Client: My target is peroxiredoxin-2 from Populus trichocarpa: MAPIAVGDVLPDGKLAYFDEQDQLQEVSVHSLVAGKKVILFGVPGAFTPTCSLKHVPGFIEKAGELKSKGVTEILCISVNDPFVMKAWAKSYPENKHVKFLADGSATYTHALGLELNLQEKGLGTRSRRFALLVDDLKVKAANIEGGGEFTVSSADDILKDL

The starting nanobody is: QVQLVESGGGMVQPGGSLRLSCAASGFISRFYMMSWVRRAPGKGPEWVSDIDNLFDQAYYADSVKGRFTISRDNAKNTLYLQMNSLKPEDTALYYCVKTGFIYGKRVESWGQGTQVTVSS

Structure prediction before any mutation:
């Protein structure tokens, strides 16, 4: 799969999460983002250092600023099951705006062309780190790392494109 | 048991260099953020630099960018901080810190620190 790029229509797919009533939900990406300006960012794994200590906290910290510039959804995906994503999200009790979505079989990550082989690190198939700015399904910015690096895909980097 | 033992501090003139070491034991470091944090006299802790051992990505406080380099040696399980172009304001007790997540909670383990003194 070629990596998702600026100008592409965001592919549809299904992601999972536990809602505020602890009920397992499955949601279509298109139903979640159609007609909206959204950020979709991905991380190599829940609970891992940069993902937990830099990437997610950056988007939580900047969420108010992003929303003031018209972003209505800020979505974090990872190749983890929804139980792991729920447990990880609880690490951020201050979070009001970032939604954590599970791509446990890597099916959506594959559709984006962003799979990362971390077998030698004990993580299996995961996602390259990335941040997408999407307006009504069209990708407006695609800040994609070569692997798990964190050099271009921060909230501050996305703010440059708004 | 987790142990972090810093060394390599000392007295140096402004513009000089030092290399700090942190010998780590009691854990496999692949999934942890390792950091240098400093405390100047009478001040609270100031973050200096991190390295993500999973992806070998380093991060620096603005006050040290271009002068300090964090690195590691996997064979020795040792973290380093190369400090160049040292200034009097770099005078501090420098700590090696291991940060991880345990049951969704951020947990830190600290070494004893090594003193760096920059003066004429």

Where does it sit?

Consultant: All structures and binding outcomes here are computed predictions, not measurements. Numbering runs sequentially along each chain, without an antibody scheme. The site centres on target residues Phe47 to Lys54, flanked by Pro44, Leu118, Lys121, Leu123 and the loop from Gly148 to Thr151. All three binder loops, CDR1 to CDR3, take part.

Client: What do Arg30Ile, Arg106Leu and Val107Thr do for the binder?

Consultant: Computed binding goes up, making this the running best. In CDR3, Leu106 lies against target Leu53 as arginine did, plausibly a better hydrophobic match. CDR1 loses an arginine that grazed target Glu120 and Lys121, while Ile30 and Thr107 make no lasting contact. No single edit can take the credit.

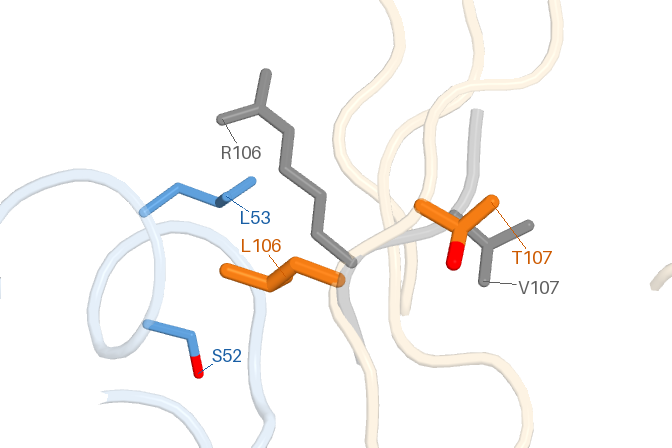
Arg106Leu and Val107Thr with target Ser52 and Leu53, showing old side chains in gray, new ones in orange and target residues in blue. These views use one predicted model apiece and draw its polar contacts as dashes; the text follows the consensus of the predictions, so the two can differ.

Client: What about Tyr32Leu, Met33Phe and Asn53Gln?

Consultant: The design ranks about level, so the edits are dropped. Phe33 covers the same target residues as methionine: Pro49, Leu53 and Lys54. Position 32 still only brushes target Pro49, and binder position 53 stays out of contact.

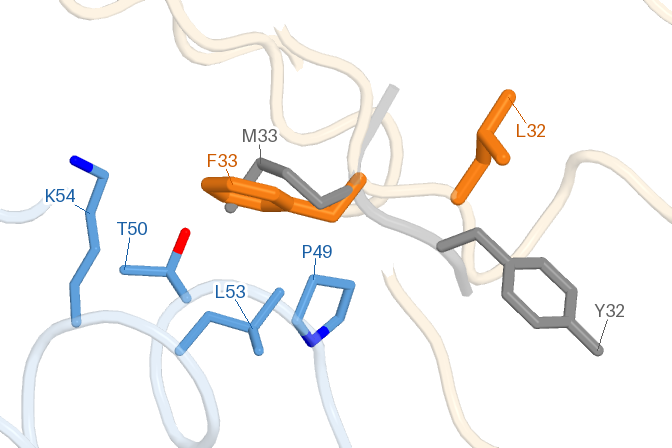
Met33Phe and Tyr32Leu with target Pro49, Thr50, Leu53 and Lys54.

Client: And Tyr32Asp alone?

Consultant: It ranks higher and is kept. Either CDR1 side chain merely skims target Pro49, so direct contact doesn't explain the gain. Elsewhere, binder Asp50 and Tyr59 settle against target Lys54 and Phe150 respectively, so the effect may be indirect.

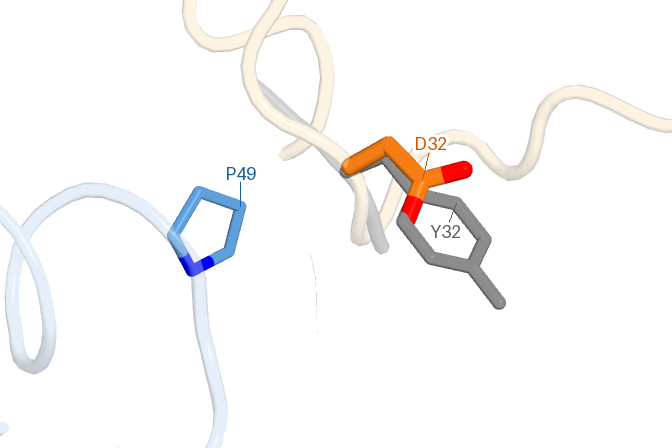
Tyr32Asp with target Pro49.

Client: How does Gly104Phe fare?

Consultant: Computed binding holds about steady, and glycine stays. The new CDR3 ring rests on target Phe47, but binder Leu54 loses its backbone hydrogen bond to target Lys121, perhaps cancelling any benefit.

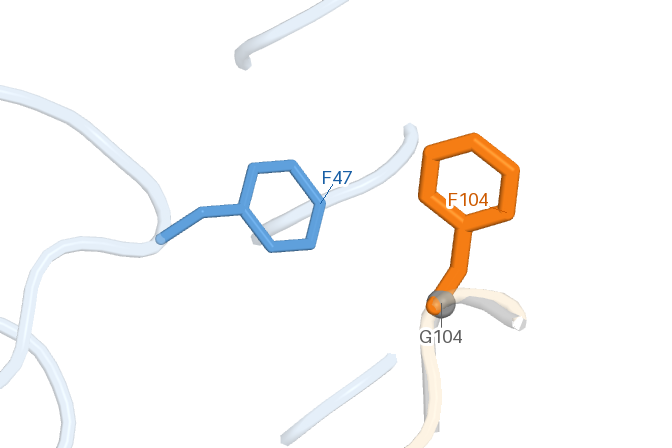
Gly104Phe with target Phe47.

Client: Suppose Gly104Phe comes with Gln57Tyr and Ile102Glu.

Consultant: That ranks slightly higher, and all three join the running best. In CDR2, Tyr57 lies against target Glu149 and Thr151, which glutamine hardly reached. Binder Tyr59 shifts its hydrogen bond from target Thr50 to the Phe150 backbone. Phe104 meets target Phe47 again, and Glu102 has no stable partner. Fuller coverage of the target loop may help, but this round doesn't isolate it.

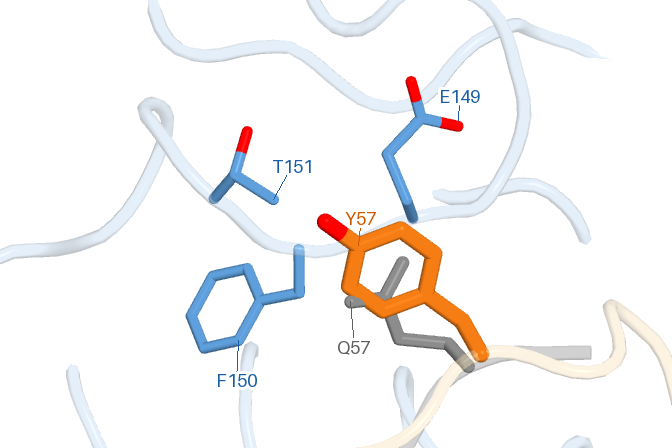
Gln57Tyr with target Glu149, Phe150 and Thr151.

Client: What happens with Asp50Gln?

Consultant: Computed binding goes down, so Asp50 stays. Its salt bridge from CDR2 to target Lys54 becomes a hydrogen bond from a neutral amide. That suggests the lysine wants an opposite charge, and polarity alone falls short.

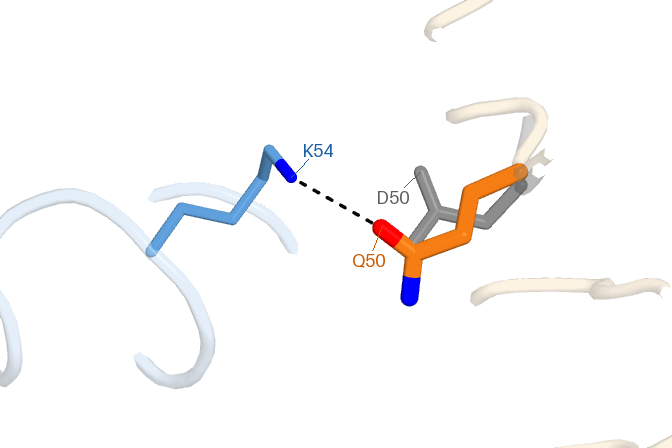
Asp50Gln with target Lys54.

Client: And Phe55Asp?

Consultant: It ranks lower and is discarded. The CDR2 phenylalanine nestles against target Pro44, Leu118 and Gly148, whereas aspartate only grazes Gly148 and Glu149. A short, charged side chain probably leaves this nonpolar patch uncovered, and it brings one acid near another.

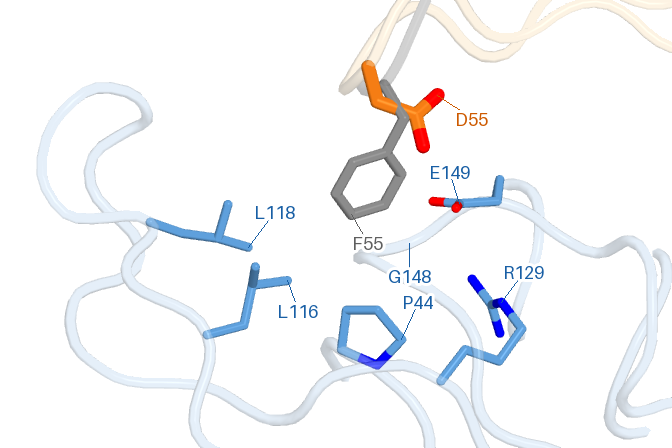
Phe55Asp with target Pro44, Leu118, Gly148 and Glu149.

Client: What comes of Asp52Leu, Tyr59Val and Leu106Ile?

Consultant: Computed binding goes down sharply, and none is kept. The binder can't be placed reliably, so its new contacts are unknown. Previously, Asp52 hydrogen-bonded to target Thr50, Tyr59 lay against target Lys54 and Phe150, and Leu106 met target Leu53. Leucine's side chain can't make that hydrogen bond and valine lacks tyrosine's reach, but the blame can't be divided.

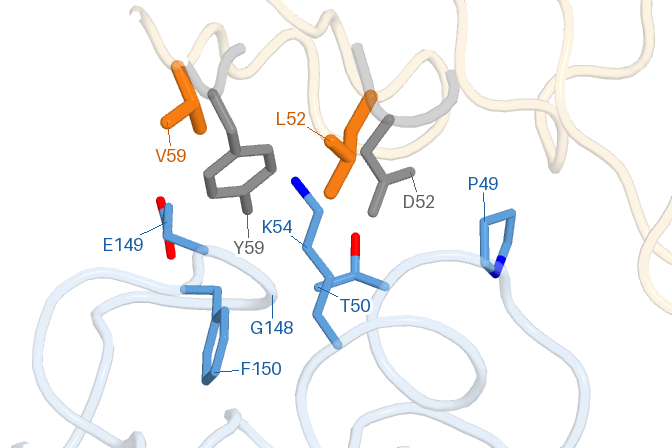
Asp52Leu and Tyr59Val with target Pro49, Thr50, Lys54 and Phe150.

Client: How about Asp32Tyr, Tyr57Gln and Glu102Ile?

Consultant: These reversions rank lower, so the running best stands. Gln57 loses tyrosine's close fit with target Glu149 and Thr151, and binder Tyr59 lets go of target Phe150. Positions 32 and 102 still make little or no contact, so a looser hold on that loop is a plausible cause.

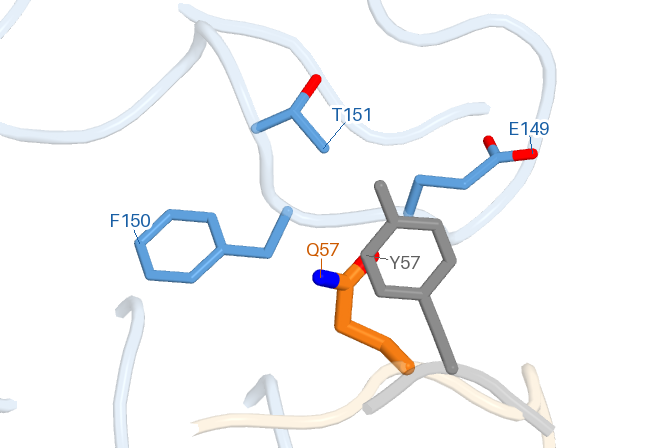
Tyr57Gln with target Glu149, Phe150 and Thr151.

Client: What of Met33Leu, Phe55Met and Tyr59His?

Consultant: They rank far lower and are set aside. Leu33 preserves the contacts with target Pro49 and Leu53. However, Met55 misses target Leu118, and His59 gives up both target Lys54 and the hydrogen bond to the Phe150 backbone. Replacing the two large CDR2 rings may account for the drop.

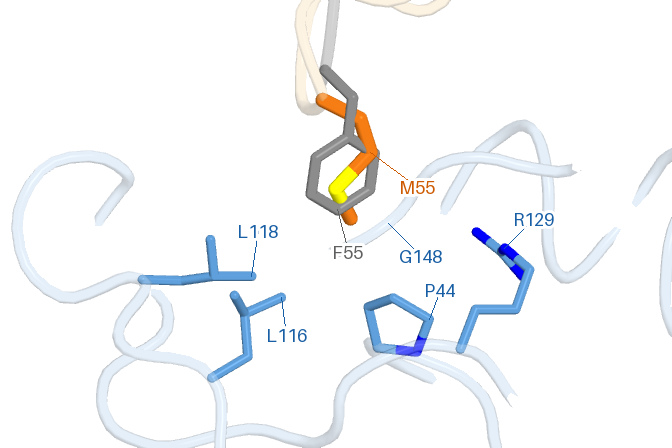
Phe55Met with target Pro44, Leu118 and Gly148.

Client: And a round with Asp32Tyr, Tyr57Ile and Leu106Arg?

Consultant: Computed binding goes down, leaving the running best in place. Ile57 touches target Thr50 and Glu149 but leaves Thr151, and binder Tyr59 again parts from target Phe150. Arg106 still reaches target Leu53, though its charge may suit that neighbour less well. Tyr32 remains peripheral.

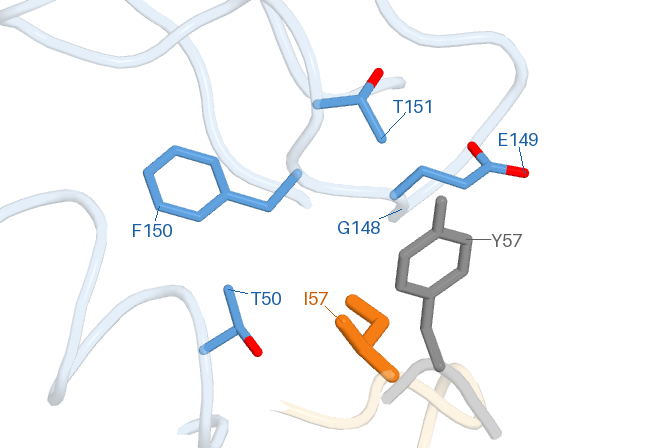
Tyr57Ile with target Thr50, Glu149, Phe150 and Thr151.

Client: Where do Phe31Leu, Tyr57His and Lys105Gly land?

Consultant: Far lower in the ranking, so none carries forward. In CDR1, Leu31 keeps target Thr48 but loses Leu123, while binder Phe104 comes off target Phe47. His57 gains a hydrogen bond to the target's Glu149 backbone but leaves Thr151. Position 105 makes no regular contact either way, though glycine could loosen CDR3. Lost packing may outweigh the added bonding.

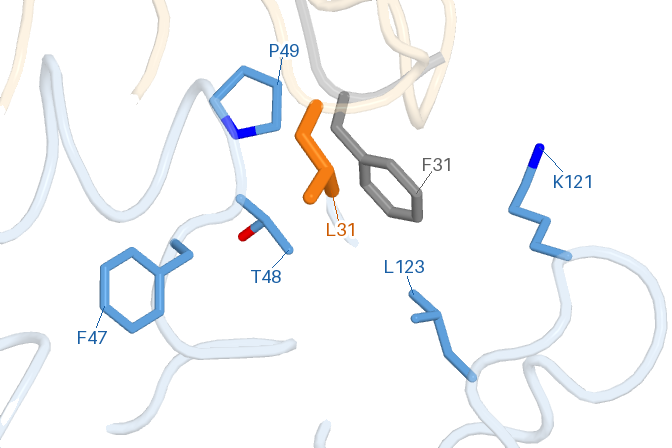
Phe31Leu with target Phe47, Thr48 and Leu123.

Client: What do Ile30Arg, Asp32Tyr and Tyr57Leu give?

Consultant: A large fall in computed binding, and the edits are dropped. In the running best, Ile30 now leans on target Lys121, and arginine there puts two positive charges close together. Leu57, like isoleucine, trades target Thr151 for Thr50, and binder Tyr59 loses target Phe150. Repulsion and the disturbed loop contacts could both contribute.

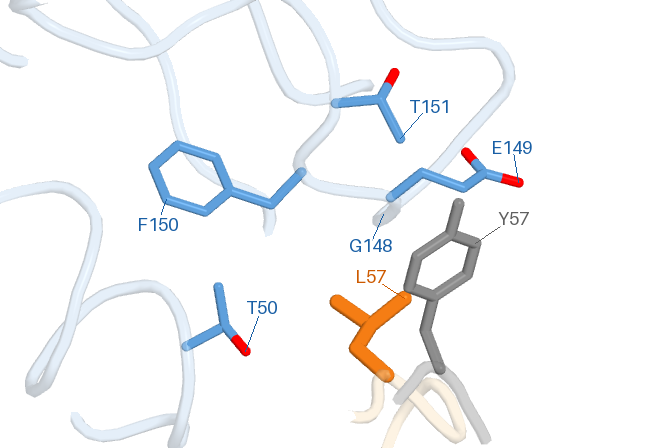
Tyr57Leu with target Thr50, Glu149, Phe150 and Thr151.

Client: How do Asp50Gln, Phe55Ser and Tyr59Asn compare?

Consultant: They rank far lower and aren't adopted. Gln50 reduces the salt bridge with target Lys54 to a hydrogen bond, Ser55 retains only target Gly148, and Asn59 has no lasting contact. These neutral polar groups apparently replace neither the charge nor the aromatic surface.

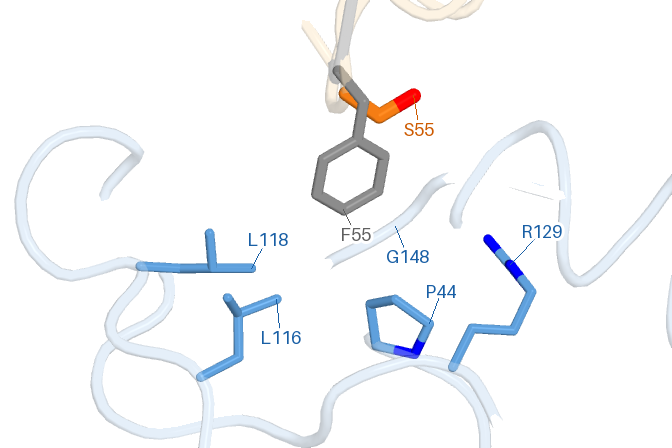
Phe55Ser with target Pro44, Leu118 and Gly148.

Client: And Asp32Tyr by itself?

Consultant: Computed binding is essentially unchanged, so Asp32 stays. Both residues just skim target Pro49. Aspartate's earlier advantage seems to depend on the surrounding sequence, and the losses in rounds containing Asp32Tyr probably owe more to the accompanying edits.

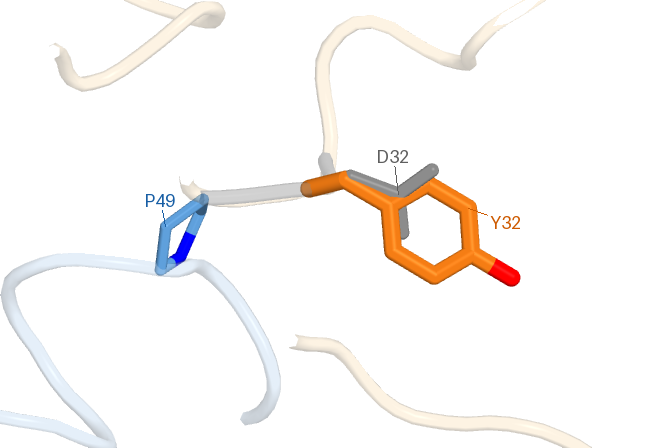
Asp32Tyr with target Pro49.

Client: Which design is best overall?

Consultant: The one from round five, carrying Arg30Ile, Tyr32Asp, Gln57Tyr, Ile102Glu, Gly104Phe, Arg106Leu and Val107Thr. It ranks far higher than the start, with a confidently predicted interface: QVQLVESGGGMVQPGGSLRLSCAASGFISIFDMMSWVRRAPGKGPEWVSDIDNLFDYAYYADSVKGRFTISRDNAKNTLYLQMNSLKPEDTALYYCVKTGFEYFKLTESWGQGTQVTVSS

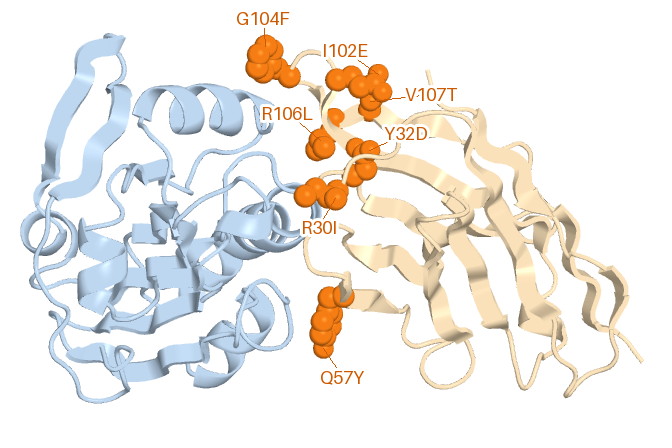
The final complex, with the target pale blue, the binder pale orange and side chains that differ from the start as orange spheres.

Client: So what does this target want from a binder?

Consultant: The predictions favor a CDR2 that combines charge pairing with aromatic packing. Single edits give the clearest evidence: an acid at binder position 50 for target Lys54, and a large hydrophobic residue, here Phe55, for target Pro44 and Leu118.

Combined edits suggest keeping Tyr57 and Tyr59 along target Glu149 to Thr151, Asp52 for its hydrogen bond to target Thr50, and Phe31 against target Leu123. They also lean toward nonpolar Ile30 beside target Lys121 and Leu106 beside target Leu53. Binder Phe101 and Phe104 cover target Phe47, although adding Phe104 alone brings no clear computed gain.

For predicted binding, avoid neutralising Asp50, swapping the CDR2 rings for small or polar side chains and, less certainly, placing positive charge next to target Lys121.